# A minibinder against a clostridial HSP90-like ATPase domain

The binder covers a largely helical surface of a histidine kinase/HSP90-like ATPase domain-containing protein from Clostridia. Several leucines and a tyrosine form a nonpolar patch there, bordered by aspartates and glutamates.

Target sequence: MNGDVIRLGIPAKPDYILAVRLAVSAVAERAGFDIEDIEDLKVAAAEACTLLLAGCDSIDINITVKDGLRIMLAAAGDLKPSPEAVNDETAELSRYLLEALVDSCDFSMREGGLASVSFYKKL

Starting binder, 91 residues: SRREAFSEKLIYLIEILLKKKKSKGKKKALKALIEIVKEFPELQNEVRKLLIEMVRNKTPVSSYEEYLRELFEESGGDIFEEIYEFVKKSS

Folding the sequences together gives this model.
Amino acid sequence: MNGDVIRLGIPAKPDYILAVRLAVSAVAERAGFDIEDIEDLKVAAAEACTLLLAGCDSIDINITVKDGLRIMLAAAGDLKPSPEAVNDETAELSRYLLEALVDSCDFSMREGGLASVSFYKKL
Amino acid sequence: SRREAFSEKLIYLIEILLKKKKSKGKKKALKALIEIVKEFPELQNEVRKLLIEMVRNKTPVSSYEEYLRELFEESGGDIFEEIYEFVKKSS
């Protein structure tokens, strides 16, 4: 078992979230996920991007294929304070959604905001 | 506004969760709705209204009809209690 890794970076702008969704979709399909699980992974990735947008100027994404998909999204470039992403009611809804869509999810915090979101869905 | 963004996110979340077709996915979705209402009790009526509106607006009900039927048929006016019992039976 070698965990293939797909890496991409996007500007932290809503317009580029589609690129992440498409990459996740392609990798999940190749890995053998069914259509409902692929949609869950796409939504989870988009939601994670949305949580990170306000705190940075770019987002680094790593998709690891190993007994399922592990997706790590990290704030990159110039980091900004984003206290809304920490205590925002809207952000809490995103957390509940992610927990419902994937098998495990981890949120890593930094001073002033969200540093990364990592989630995993098993085949 | 911030209030509008929250409402839009809530509608989006509910729509996604109600579209789950696999039994395990439906149970996780229902559990998430229960946890949201527990953390934000003021949203109980809002969540109930959104669910009713989604059914009335002909969201593709056939894909989650059994799940919705169980939810509404067992509703006695307290959506939280009935949602809780549904998840409890599934544990």

All structures and effects on binding come from computational prediction, not measurement. Replacements are always in the binder, and each variant is built on and compared with the best design so far.

## The central helices and their connecting loop

Ala29Glu changes a small helix 2 residue that just grazes the target's Ala100. Compared with the starting design, it is predicted to reduce affinity sharply. No reliable bound arrangement emerges. A larger, charged side chain probably fits poorly here, with the target's Asp40 nearby.

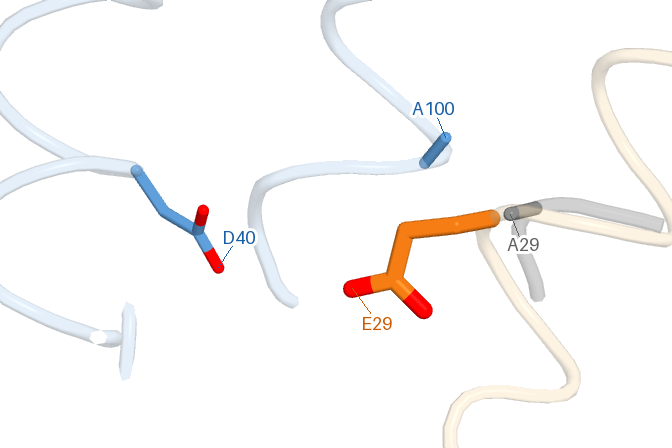
Ala29Glu near the target's Asp40 and Ala100, with the old side chain gray, the new one orange and target residues blue. Each close-up shows one of several predicted models, with close polar atoms joined by dashes; the description keeps to bonds found in a majority of the models.

In Leu17Asp/Glu39Leu, the original leucine rests on the target's Leu97, while the glutamate lies against and hydrogen-bonds to the target's Tyr96, near its Glu92. This form is predicted to grip far less tightly. The complex cannot be placed with confidence. Burying a charge against Leu97 is a plausible cost, but neither replacement is tested alone.

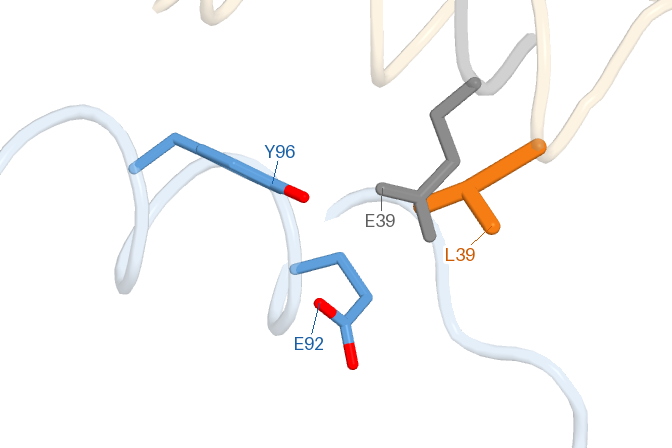
Glu39Leu with the target's Glu92 and Tyr96.

Lys20Trp replaces a loop lysine that forms salt bridges with the target's Glu36 and Asp40. The modelled interface becomes much weaker, and no dependable pose remains. Tryptophan is bulky and uncharged, so it likely suits this acidic site poorly.

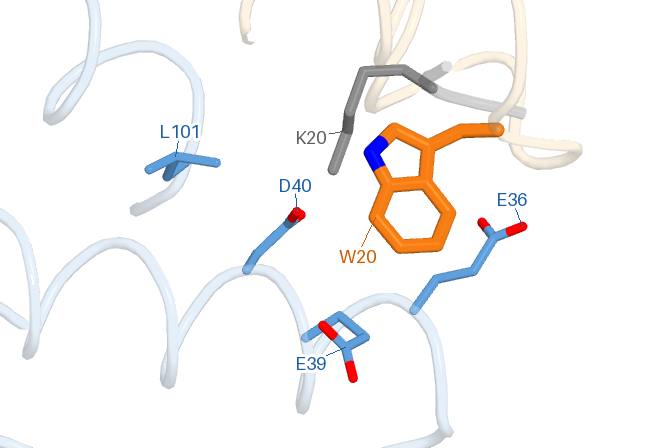
Lys20Trp with the target's Glu36, Glu39, Asp40 and Leu101.

Glu39Ser/Phe40Leu alters the glutamate on the target's Tyr96 and a phenylalanine lying against the target's Glu89 and Glu92. The pair leaves predicted binding about as it is. Serine keeps a hydrogen bond to Tyr96 and leucine still reaches Glu92, which may be enough at this edge.

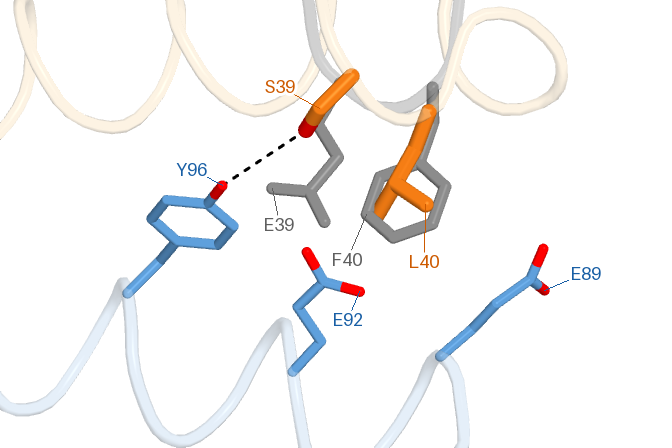
Glu39Ser/Phe40Leu with the target's Glu89, Glu92 and Tyr96.

Leu10Thr/Lys21Thr changes a leucine touching the target's Leu93 and a lysine whose backbone hydrogen-bonds to the target's Glu36. The predicted outcome is a loss of affinity. Thr10 has no lasting contact, while Thr21 keeps the backbone bond and adds a hydrogen bond to Glu36. Lost nonpolar packing or lost positive charge could be responsible.

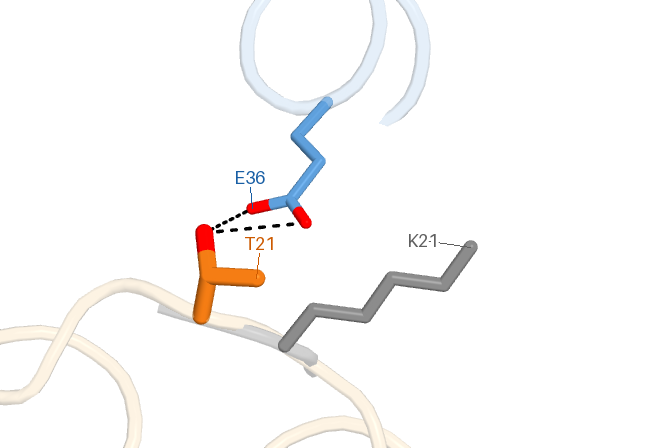
Lys21Thr beside the target's Glu36.

## The outer edges of the interface

Glu35Asp shortens a helix 2 side chain resting on the target's Tyr96. It likely leaves complex formation unaffected. Aspartate still meets the ring, which may explain the tolerance, although it sits near the target's like-charged Glu99 and the binder's Leu10 loses touch with the target's Leu93.

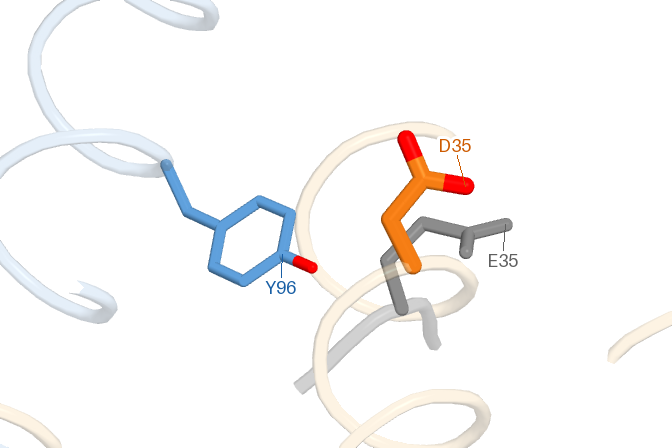
Glu35Asp against the target's Tyr96.

Arg2Met/Arg3Leu removes the binder's salt bridge from Arg2 to the target's Asp88, along with an arginine that has no stable contact. The variant is predicted to preserve affinity. Met2 only brushes the target's Thr90, and Leu3 remains unengaged. Contacts shift elsewhere too, but the terminal salt bridge appears dispensable.

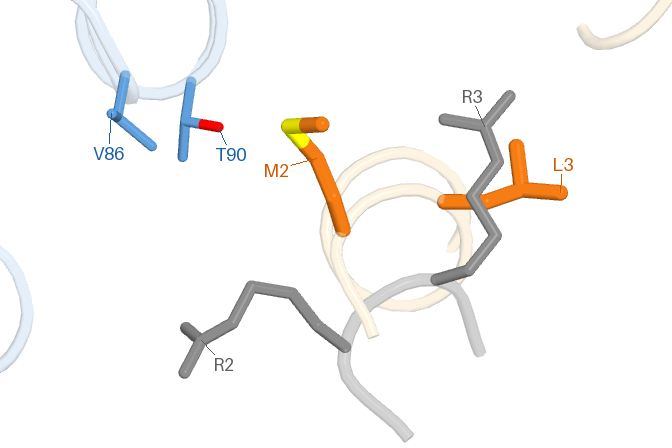
Arg2Met/Arg3Leu near the target's Val86 and Thr90, with the old binder overlaid on the new pose.

## The connecting loop and helix 1

Lys21Thr now appears alone, at the residue whose backbone binds the target's Glu36. This form is expected to grip less tightly. Threonine again adds a hydrogen bond to Glu36, and the binder's Leu10 slips off the target's Leu93, though that also happens in neutral variants. The contacts give no clear explanation; the lysine's charge may help near this acidic patch.

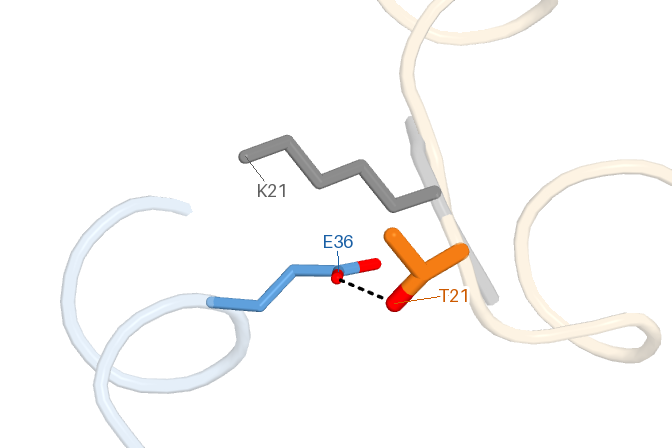
Lys21Thr on its own, with the target's Glu36.

Leu10Phe/Lys20Asn changes the leucine on the target's Leu93 and the lysine paired with the target's Glu36 and Asp40. The computed interface becomes far weaker, with no trustworthy pose. As with tryptophan, losing the charge at position 20 may be costly, but the larger ring at position 10 could also contribute.

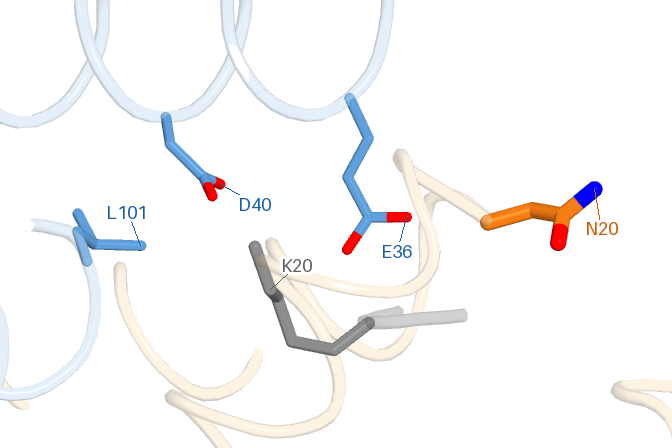
Lys20Asn with the target's Glu36, Asp40 and Leu101, the variant overlaid on the earlier design's pose.

Leu13Phe enlarges a helix 1 residue lying across the target's Leu93 and Leu97. It leaves predicted binding essentially unchanged. Phenylalanine covers the same leucines, suggesting that either hydrophobic shape serves.

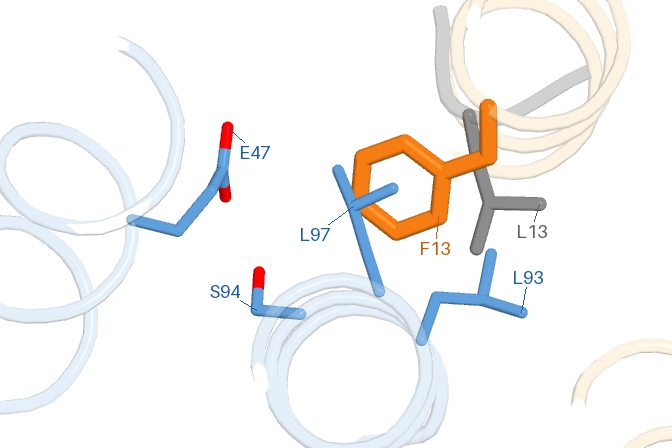
Leu13Phe among the target's Glu47, Leu93, Ser94 and Leu97.

Leu10Lys puts a charge in place of the leucine on the target's Leu93. The prediction is a loss of affinity. Lys10 still touches Leu93 and gains a salt bridge to the target's Glu47 and a hydrogen bond to its Ser94. However, the binder's Lys9 leaves Leu93 and its Glu39 loses the bond to the target's Tyr96. The new polar contacts perhaps fail to repay the cost of partly burying a charge.

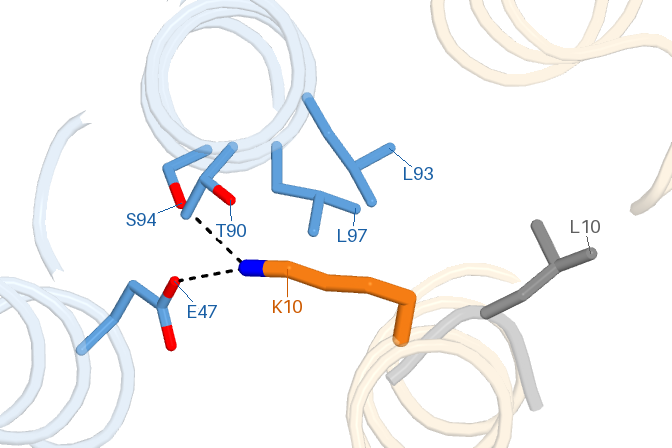
Leu10Lys among the target's Glu47, Thr90, Leu93, Ser94 and Leu97.

Arg2His replaces the arginine paired with the target's Asp88. It likely has little effect on complex formation. Histidine hydrogen-bonds to the target's Thr90 instead, further suggesting that the salt bridge contributes little.

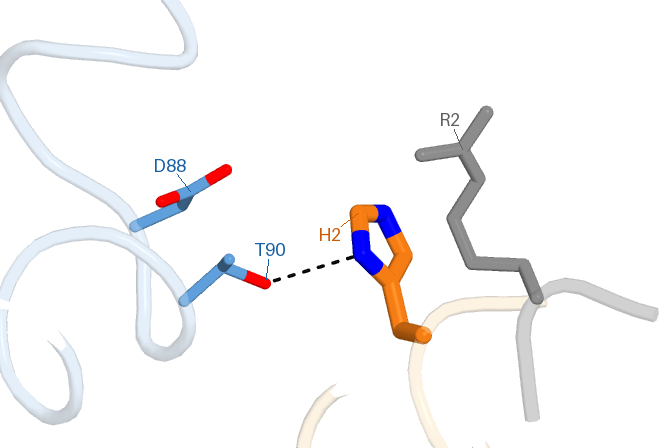
Arg2His with the target's Asp88 and Thr90, the old binder overlaid on the new pose.

## From the loop into helix 2

Lys22Asn changes a lysine that forms salt bridges with the target's Asp34 and Asp37 and binds its Glu36 through the backbone. The variant is predicted to preserve affinity. Asparagine only skims Glu36, but hydrogen bonds appear from the binder's Tyr12 to the target's Asp40 and from its Lys28 to the backbone of the target's Asp103. These may compensate.

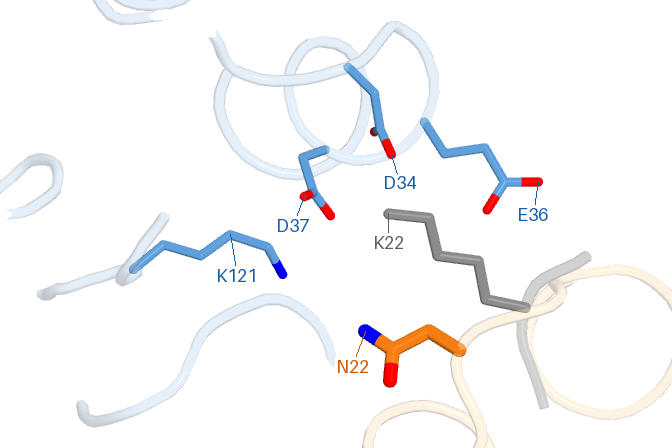
Lys22Asn with the target's Asp34, Glu36, Asp37 and Lys121.

Gly25Asn adds a side chain early in helix 2, where glycine makes no persistent contact. This form is predicted to grip more tightly, and it becomes the best design so far. Asn25 hydrogen-bonds to the target's Glu36 and Asp37. Its amide can donate to these carboxylates, probably adding an attachment without sacrificing an existing one.

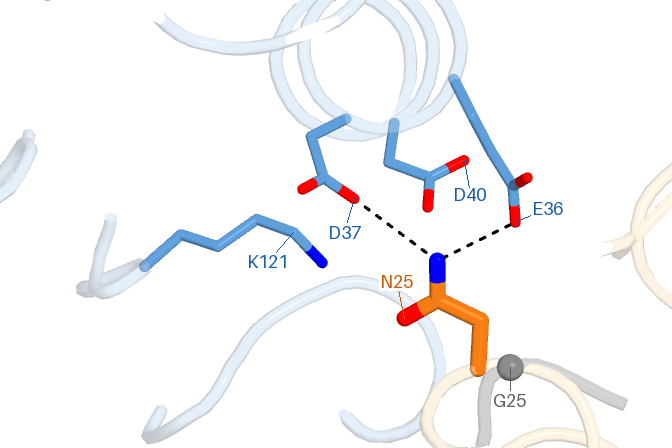
Gly25Asn with the target's Glu36, Asp37, Asp40 and Lys121.

Glu35Arg/Ile36Glu, built on the Asn25 design, changes two residues resting on the target's Tyr96; the isoleucine also meets the target's Leu93. The modelled interface becomes much weaker. The binder shifts, neither new side chain holds a contact, and its Tyr12 and Ile16 come off the target's Leu97. A carboxylate probably suits the nonpolar patch poorly, though the arginine may share responsibility.

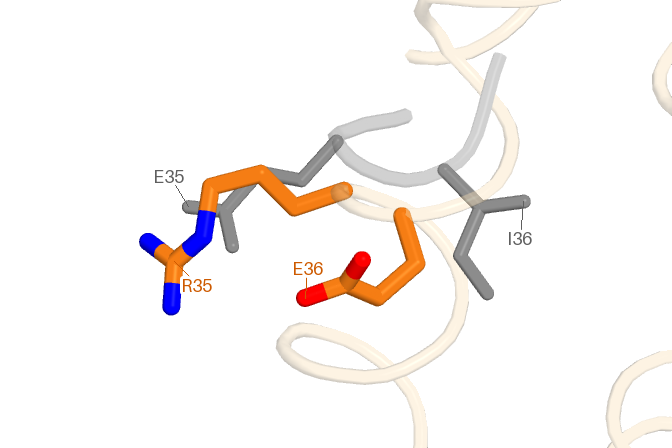
Glu35Arg/Ile36Glu, with the old binder overlaid on the new pose and no target residue close enough to draw.

Lys24Met removes a lysine that, in the best design so far, forms a salt bridge with the target's Asp103. It weakens predicted binding. Methionine finds no regular partner, and contacts along helix 1 rearrange. The similar length of the two side chains suggests that the charge is what matters.

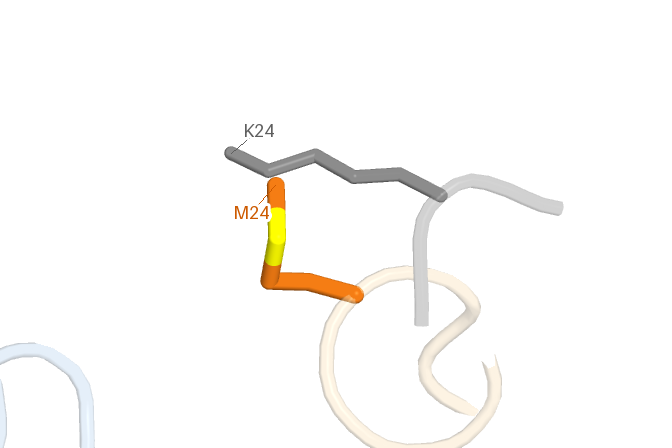
Lys24Met, with the old binder overlaid on the new pose and no target residue within drawing range.

## Around the target's Glu89 and Thr90

Phe6Ile/Phe40Met replaces two rings. In the best design so far, both touch the target's Glu89, and Phe6 also meets its Leu93. The predicted outcome is a gain of affinity, and both replacements are carried forward. Ile6 keeps the same partners, while Met40 spreads across the target's Glu89, Glu92, Leu93 and Tyr96. Flexible methionine may fit this surface more closely, but helix 1 contacts also shift, and neither replacement can be credited alone.

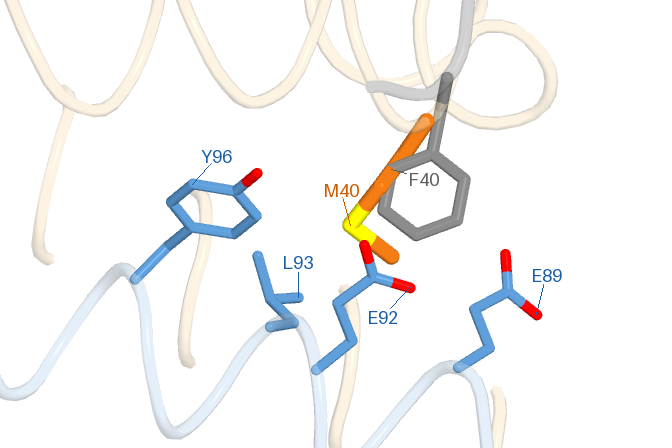
Phe40Met with the target's Glu89, Glu92, Leu93 and Tyr96.

Ala5Ile enlarges a residue that makes only glancing contact with the target's Thr90. It likely leaves complex formation unaffected and is not kept. Isoleucine reaches Thr90 no better, so the extra bulk seems to find little to cover.

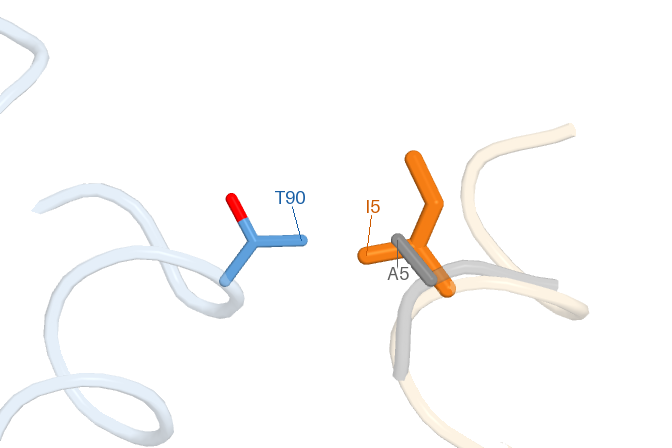
Ala5Ile beside the target's Thr90.

## What the target favors

The best design overall carries Phe6Ile/Gly25Asn/Phe40Met. It is predicted to bind far better than the starting design, with a confidently modelled interface.

Final sequence: SRREAISEKLIYLIEILLKKKKSKNKKKALKALIEIVKEMPELQNEVRKLLIEMVRNKTPVSSYEEYLRELFEESGGDIFEEIYEFVKKSS

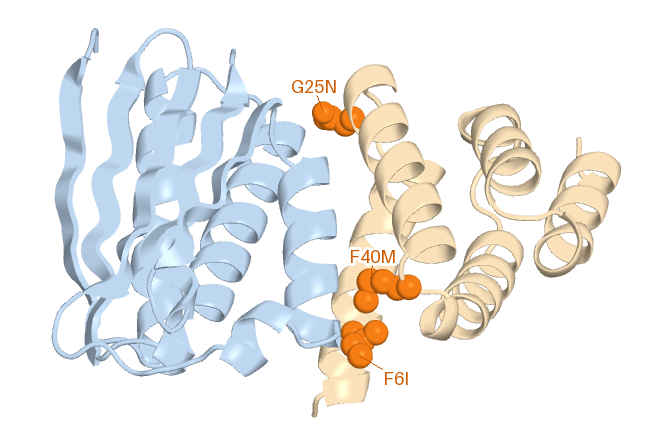
The whole final complex, with the target pale blue, the binder pale orange and side chains that differ from the start as orange spheres.

The predictions favor hydrophobic cover over the target's Leu93, Tyr96 and Leu97, supplied by the binder's Ile6, Leu10, Leu13, Ile36 and Met40. Position 13 accepts leucine or phenylalanine, and the gain from Ile6 and Met40 is seen only as a pair. Charges are best kept off this patch: lysine at binder position 10 lowers predicted affinity, as do paired changes placing an acid at 17 or 36.

Along the target's acidic border, the predictions favor positive charges and hydrogen-bond donors. The binder's Lys20 pairs with the target's Asp40, Lys21 sits by its Glu36, Lys24 pairs with its Asp103, and Asn25 bonds to its Glu36 and Asp37. Removing any of these lysines is disfavored in the variants tried, as is glutamate in place of the binder's small Ala29.

Binder positions 2, 3, 5 and 22 tolerate the replacements tried, as do 35 for aspartate and 39 for serine alongside Leu40. Contacts alone are an uncertain guide to predicted affinity here, since some salt bridges disappear without cost and some new polar bonds accompany a loss.